A nanobody against a putative phage tail assembly chaperone

The target is a putative phage tail assembly chaperone from Victivallis, possibly just one domain of it. Its site combines helical surfaces with a methionine-rich loop, and the binder is a 120-residue nanobody.

Target sequence: MDNHKEITLIAGDKELKFNVGISEYNRYLDEMTMTDKVVPAENFLRRTLADKAQKPLLDELCNAGLTLELAGSVIQEFRPQVTITVKK

Starting nanobody: QVKLQQSGGGLVQPGGSLRLSCAASESISGFLLMGWYRQAPGNQRELVATISSRGKIEYADSVKGRFTISRDNAKNTVYLQMNNLEPGDTAVYYCNLWTFKPGEGFQDYWGQGTQVTVSS

This is the structural model for those sequences.
């Protein structure tokens, strides 16, 4: 499907944009294991990076140990927006 | 804070069965990964079984075919059914929940541990 959400993160004074669809989200969830959380997160961020010119910035942040924080923030903003309400 | 309360351990003979339970103080329907680890004296903690938010299940090779992980979202509980137990399964078993919490990041919650002893 073409339904992607653009997600912008601000890390310090720097801005990163990610373009995330349900297939990328589900792939990340499927790749997570209890013993390997960082590599799937890094791959997810690289696959969804909206501007490839920002790859050096993403790599810098990941090398600084921010991979999981970045990925977690992206999936928090992406998570399927299903609002379930009870009719009054 | 998510709290994980474990139960179901004990002493059992080789070939016996036990079911471990791990009850969470919050809904588990939003978790990313849940699993069981075990640690025998003098050893590092090792992964036994995991179940993901999408239902993907993985087992350590040493327990495949004998152990089954499952969950009951209505009871906020994760189970480990252990069949055909061997002396090598003797350990403290820990349940583990891994999730993302807004404002806190990824969170790693552990149960208190339960002893399983397989001995004649």
């Amino acid at each position: 499907m073409d339904n992607h959400k653009e997600i912008t993160l601000i890390a310090g004074d720097k801005e990163l944009k990610f373009n995330v669809g349900i297939s990328e989200y589900n792939r990340y969830l499927d790749e997570m294991t209890m013993t390997d959380k960082v590599v799937p997160a890094e791959n997810f961020l690289r696959r969804t990076l909206a501007d490839k010119a920002q790859k050096p910035l993403l790599d810098e942040l990941c090398n600084a140990g921010l991979t999981l924080e970045l990925a977690g923030s992206v999936i928090q903003e992406f998570r399927p927006q299903v609002t379930i309400t009870v009719k009054k | 804070q998510v709290k994980l309360q474990q139960s179901g351990g004990g002493l059992v003979q080789p070939g016996g069965s036990l079911r471990l339970s791990c009850a969470a103080s919050e809904s588990i329907s939003g978790f990313l990964l849940m699993g069981w680890y075990r640690q025998a004296p003098g050893n590092q903690r090792e992964l036994v079984a995991t179940i993901s938010s999408r239902g993907k299940i993985e087992y350590a090779d040493s327990v495949k075919g004998r152990f089954t992980i499952s969950r009951d979202n209505a009871k906020n509980t994760v189970y480990l059914q252990m069949n055909n137990l061997e002396p090598g399964d003797t350990a403290v078993y820990y349940c583990n929940l891994w999730t993302f919490k807004p404002g806190e990041g990824f969170q790693d919650y552990w149960g208190q541990g339960t002893q399983v002893t397989v001995s004649s």

Every structure and binding effect described here is computed rather than measured. Numbering runs sequentially along each chain and follows no antibody scheme.

At the start, the nanobody's Leu32, Leu33, Leu47, Thr50 and Asn96 gather around the target loop from Met32 to Met34, with Trp98 against the target's Lys37. In CDR2, Arg54 and Lys56 make polar contacts around the target's Asp30. In CDR3, Phe100, Pro102 and Phe106 lie along the target helix from Leu68 to Gln76. Each design is built on the best one so far, the baseline.

The first design pairs p.Gly35Ser with p.Pro102Phe, and its predicted outcome against the starting baseline is a loss. Gly35 in CDR1 only grazes the target's Met34, while Pro102 rests on the target's Gln76. With both enlarged, no reliable bound arrangement emerges. Crowding is plausible, but either swap could be responsible.

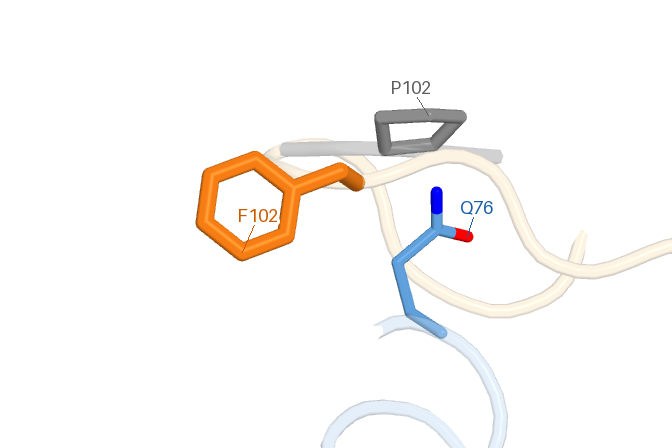
The p.Pro102Phe swap beside target Gln76, with the old side chain gray, the new one orange and the target blue. Dashes in these pictures mark polar contacts in a single prediction; the text follows the consensus of the predictions, so the two can differ.

For p.Phe100Val, the prediction is a large improvement. Valine keeps the phenylalanine's contacts with target Gly72 and Gln76, adds Ile75 and Arg79, and hydrogen-bonds to Arg79 through its backbone. Elsewhere in CDR3, Pro102 eases off Gln76, the backbones of Gly103 and Gly105 bond to it, and Phe106 reaches the target's Tyr28. The smaller side chain seems to let the whole loop settle against the helix. This becomes the baseline.

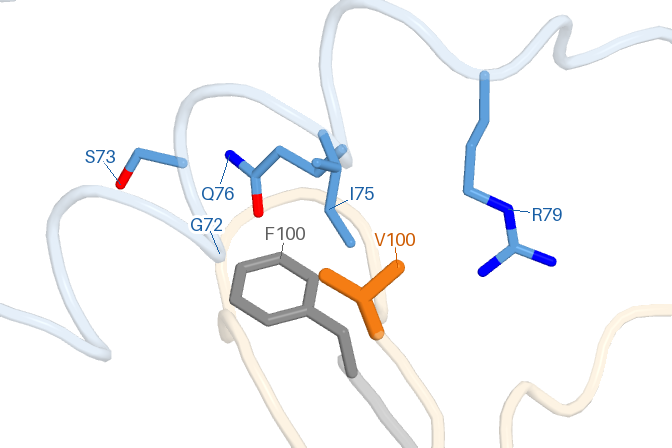
The p.Phe100Val swap with target Gly72, Ser73, Ile75, Gln76 and Arg79.

With p.Val100Pro, modelled binding deteriorates sharply relative to the baseline. No dependable complex remains to replace valine's fit on the helix. Proline has no amide hydrogen and restricts the backbone, so it may disrupt the bond to target Arg79 or the shape of the loop.

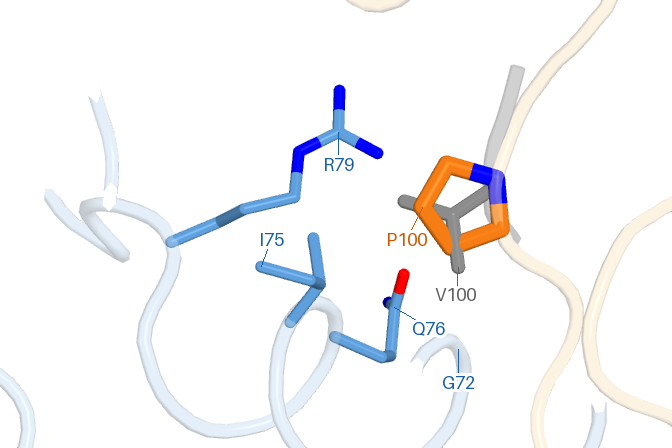
The p.Val100Pro swap with target Gly72, Ile75, Gln76 and Arg79.

The swap p.Trp98Tyr is computed to be roughly neutral. Either ring lies against the target's Met32 and Lys37, suggesting that the smaller aromatic can do the same job here. The baseline keeps Trp98.

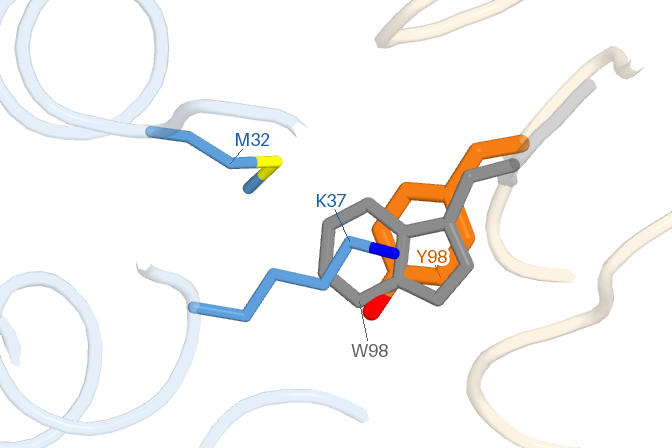
The p.Trp98Tyr swap beside target Met32 and Lys37.

Taken together, p.Trp98Tyr and p.Phe106Leu give a design expected to bind far less tightly than the baseline. Phe106 normally covers a largely hydrophobic target patch of Tyr28, Leu68, Ala71, Gly72 and Ile75, and this variant cannot be placed with confidence. Since Tyr98 alone is tolerated, suspicion falls on the leucine.

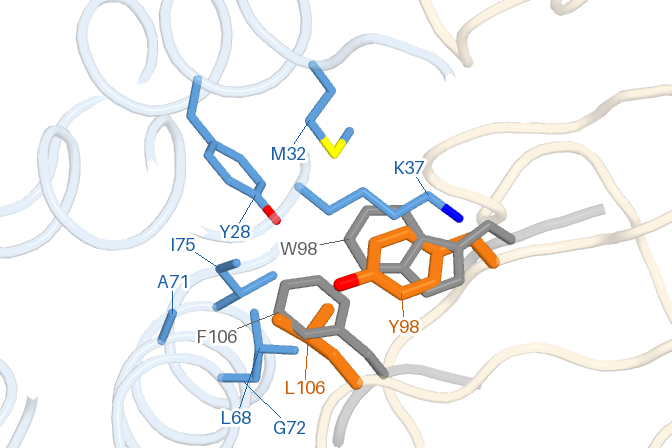
The p.Trp98Tyr and p.Phe106Leu swaps with target Tyr28, Met32, Lys37, Leu68, Ala71, Gly72 and Ile75.

The predicted outcome for p.Arg54Asn, set against the baseline, is a heavy loss. This CDR2 arginine forms a salt bridge with target Asp30, hydrogen-bonds to Asn26 and lies across Leu29. Asparagine has neither the charge nor the reach, which probably explains why no convincing complex appears.

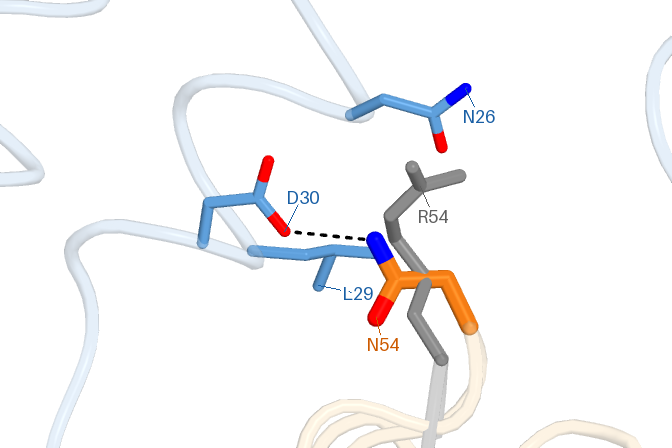
The p.Arg54Asn swap with target Asn26, Leu29 and Asp30.

For p.Leu33Gly, the computation points to severe impairment. Leu33 in CDR1 spans the target's Met32, Thr33 and Met34, and without its side chain the nanobody's placement becomes uncertain. With the neighbouring residues as they stand, the lost packing apparently goes unreplaced.

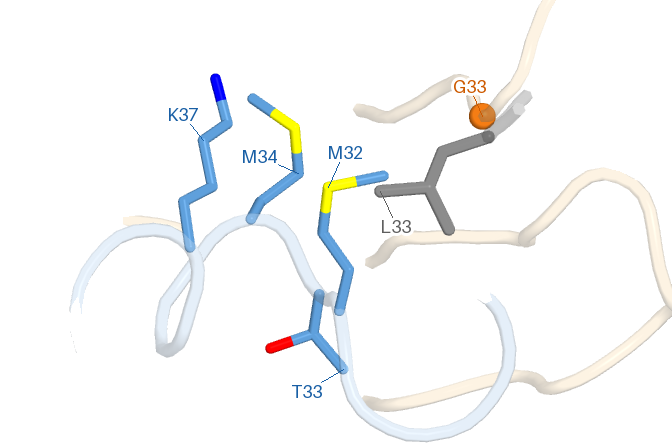
The p.Leu33Gly swap with target Met32, Thr33, Met34 and Lys37.

With p.Trp98Tyr and p.Gly103Tyr, predicted binding falls below the baseline. Tyr98 holds on to target Met32 and Lys37, and the nanobody's Asp108 gains a salt bridge to that lysine. Tyr103, however, finds no stable partner. The target's Gln76 loses its bonds to the backbone at 103 and 105 and its contact with Val100, although Pro102 returns to it. Given that Tyr98 alone is neutral, replacing the glycine is the likely cause.

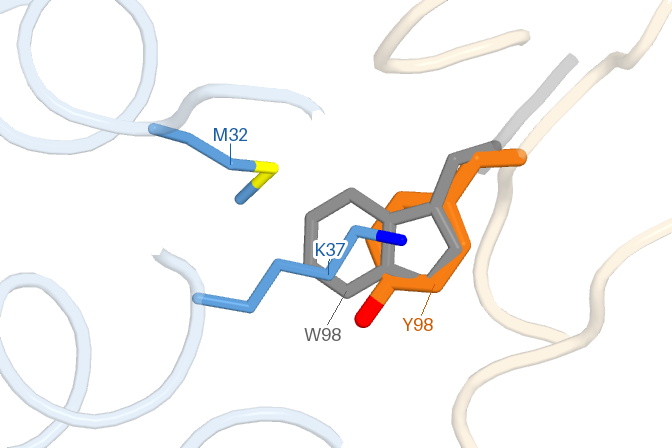
The p.Trp98Tyr swap of this pair, with target Met32 and Lys37.

The design carrying p.Glu58Asp and p.Asn96Asp is computed to be a better binder. In CDR2, Glu58 only brushes target Thr33, and Asp58 makes no lasting contact. In CDR3, residue 96 sits against target Met34 either way. These contacts do not explain the gain, and neither swap can take the credit alone. Both enter the baseline.

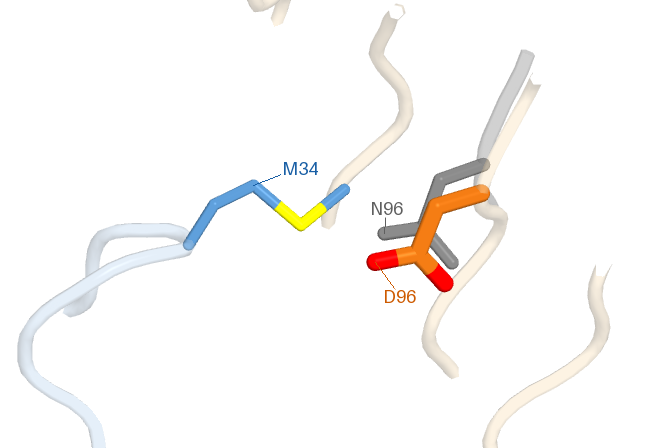
The p.Asn96Asp swap beside target Met34.

As a pair, p.Gly30Tyr and p.Gly103Thr are expected to leave binding much weaker than the baseline's. Residue 30 in CDR1 keeps its backbone bond to target Arg79, as residue 103 does to Gln76, and the nanobody's Leu32 picks up target Leu29. But Gly105 loses its bond to Gln76, and Asp96 comes away from target Met34. Replacing either glycine might shift the loops enough to do this.

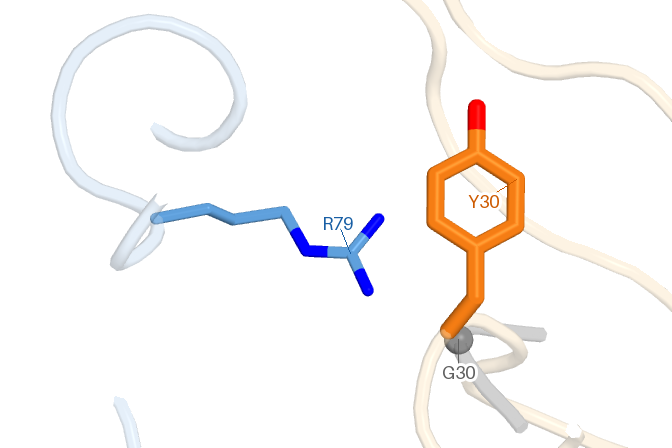
The p.Gly30Tyr swap beside target Arg79.

The modelled outcome for p.Phe106Leu by itself, compared with the baseline, is a large loss. Once again there is no trustworthy complex, this time with leucine as the only change. Hydrophobicity alone seems insufficient, and the patch around target Ala71 and Gly72 probably needs the broad, flat ring.

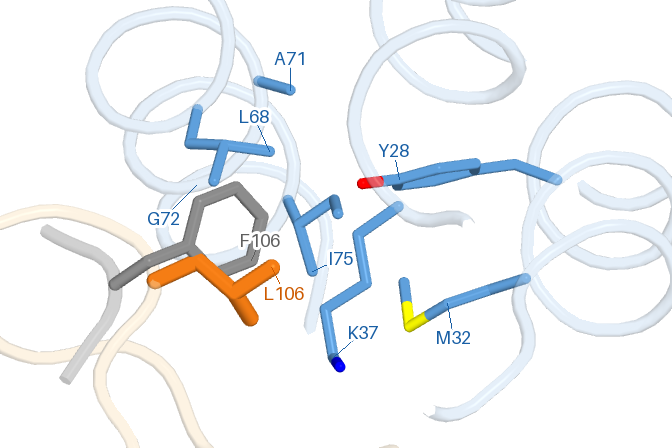
The p.Phe106Leu swap with target residues including Tyr28, Leu68, Ala71, Gly72 and Ile75.

For p.Leu33Ile with p.Gly103Leu, the prediction is major impairment. Isoleucine preserves the contacts from target Met32 to Met34, and the nanobody's Leu32 gains target Leu29. Leu103, though, only skims target Gln76, and the backbone bonds from 103 and 105 disappear. That points toward the glycine swap, without isolating it.

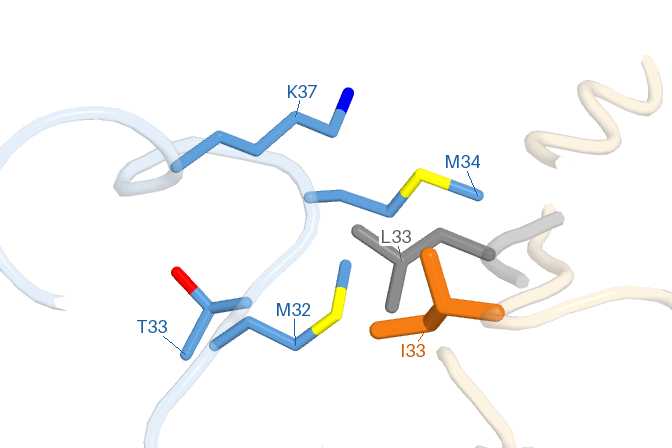
The p.Leu33Ile swap with target Met32, Thr33, Met34 and Lys37.

With p.Thr99Glu, computed binding drops steeply from the baseline. Thr99 in CDR3 scarcely meets the target's Arg79, and although glutamate could in principle pair with it, no reliable complex results. So slight a contact does not explain the loss; threonine may instead support the loop's shape.

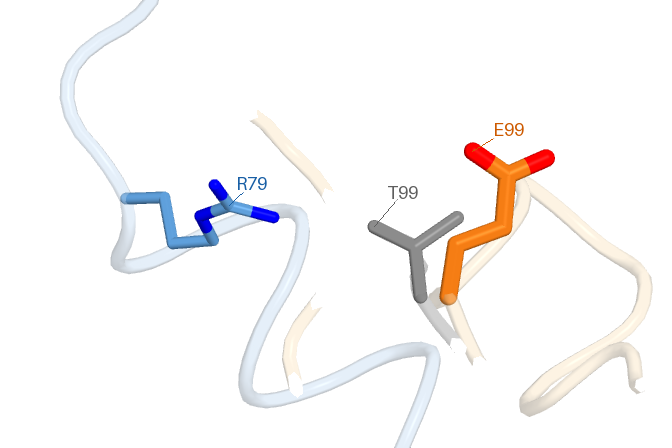
The p.Thr99Glu swap beside target Arg79.

The swap p.Pro102Ala is predicted to make little difference. Proline and alanine both make only glancing contact with target Gln76, so the ring appears dispensable at this point in CDR3. Pro102 stays.

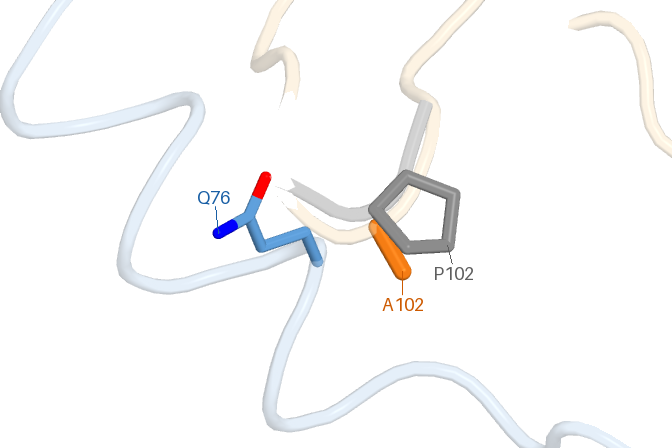
The p.Pro102Ala swap beside target Gln76.

The variant combining p.Thr99Tyr and p.Glu104Asp is expected to bind far more weakly than the baseline. Both original CDR3 residues sit at the fringe of the interface, Thr99 by target Arg79 and Glu104 by target Gln76, yet the variant has no well-defined placement. This fits a structural role for Thr99, though the shorter acid at 104 may contribute.

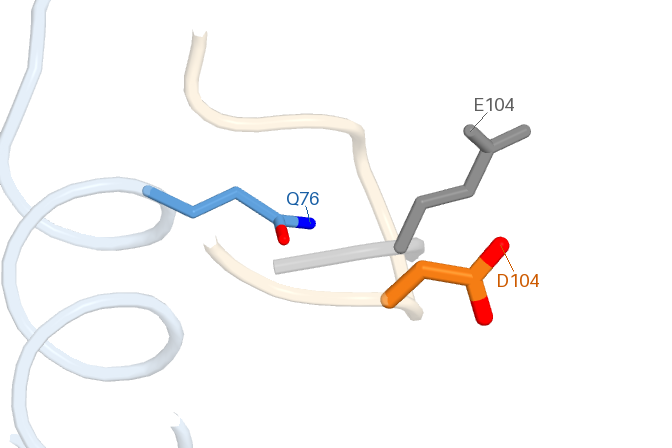
The p.Glu104Asp swap beside target Gln76.

The predicted outcome for p.Leu33Gly with p.Trp98Tyr, against the baseline, is a gain. Gly33 gives up nearly all of leucine's contact with the target loop, but Tyr98 covers Met32, Met34 and Lys37, where the baseline's tryptophan rests only on Lys37. The nanobody's Asp108 forms a salt bridge with Lys37, and its Lys56 reaches Thr33. In exchange, framework Leu47 leaves Met34, and Arg54 packs less closely against target Asn26 and Asp30 while keeping its polar bonds.

Separately, Gly33 was very damaging and Tyr98 neutral, so removing the leucine plausibly makes room for tyrosine to take over its packing. Those single swaps predate Asp58 and Asp96, however, and that background may also matter. Both swaps are kept.

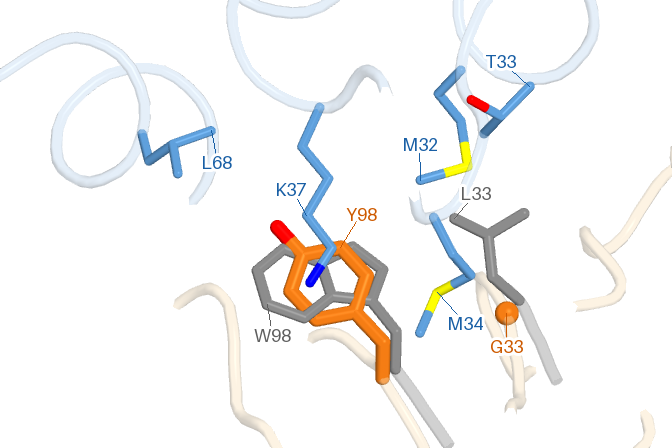
The p.Leu33Gly and p.Trp98Tyr swaps with target Met32, Thr33, Met34, Lys37 and Leu68.

This last design is the best overall, carrying p.Leu33Gly, p.Glu58Asp, p.Asn96Asp, p.Trp98Tyr and p.Phe100Val. It is predicted to be far better than the start, with a confidently modelled interface.

Final nanobody: QVKLQQSGGGLVQPGGSLRLSCAASESISGFLGMGWYRQAPGNQRELVATISSRGKIDYADSVKGRFTISRDNAKNTVYLQMNNLEPGDTAVYYCDLYTVKPGEGFQDYWGQGTQVTVSS

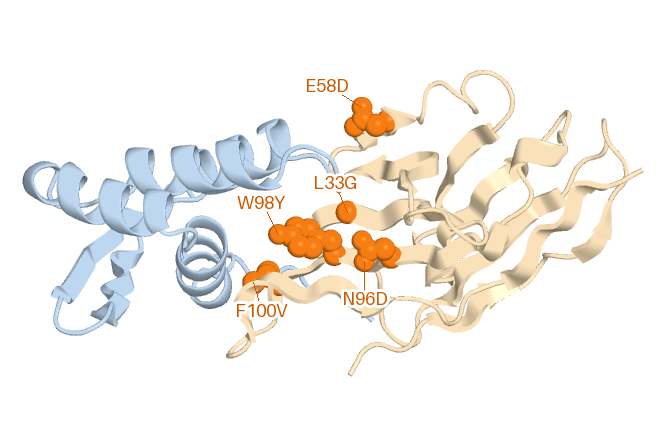
The whole final complex, with the target pale blue, the nanobody pale orange and side chains that differ from the start as orange spheres.

Along the target helix from Leu68 to Gln76, the predictions favor a compact valine at binder position 100 over phenylalanine or proline, and phenylalanine at 106 over leucine. They also favor a CDR3 backbone that can hydrogen-bond to Gln76 from positions 103 to 105. Every design that replaces Gly103 or Thr99 fares worse, so both are best kept, whereas position 102 tolerates alanine.

Around the target's Asp30, the predictions favor the long, positive Arg54 over a short neutral amide, with Lys56 bonding to the target backbone. At the methionine loop they favor continued cover from the binder's Leu32, Thr50 and Tyr98, with Asp108 pairing with target Lys37. Glycine at 33 is favored alongside Tyr98 and is best avoided on its own. The aspartates at 58 and 96 are favored as a pair, for reasons the contacts leave open.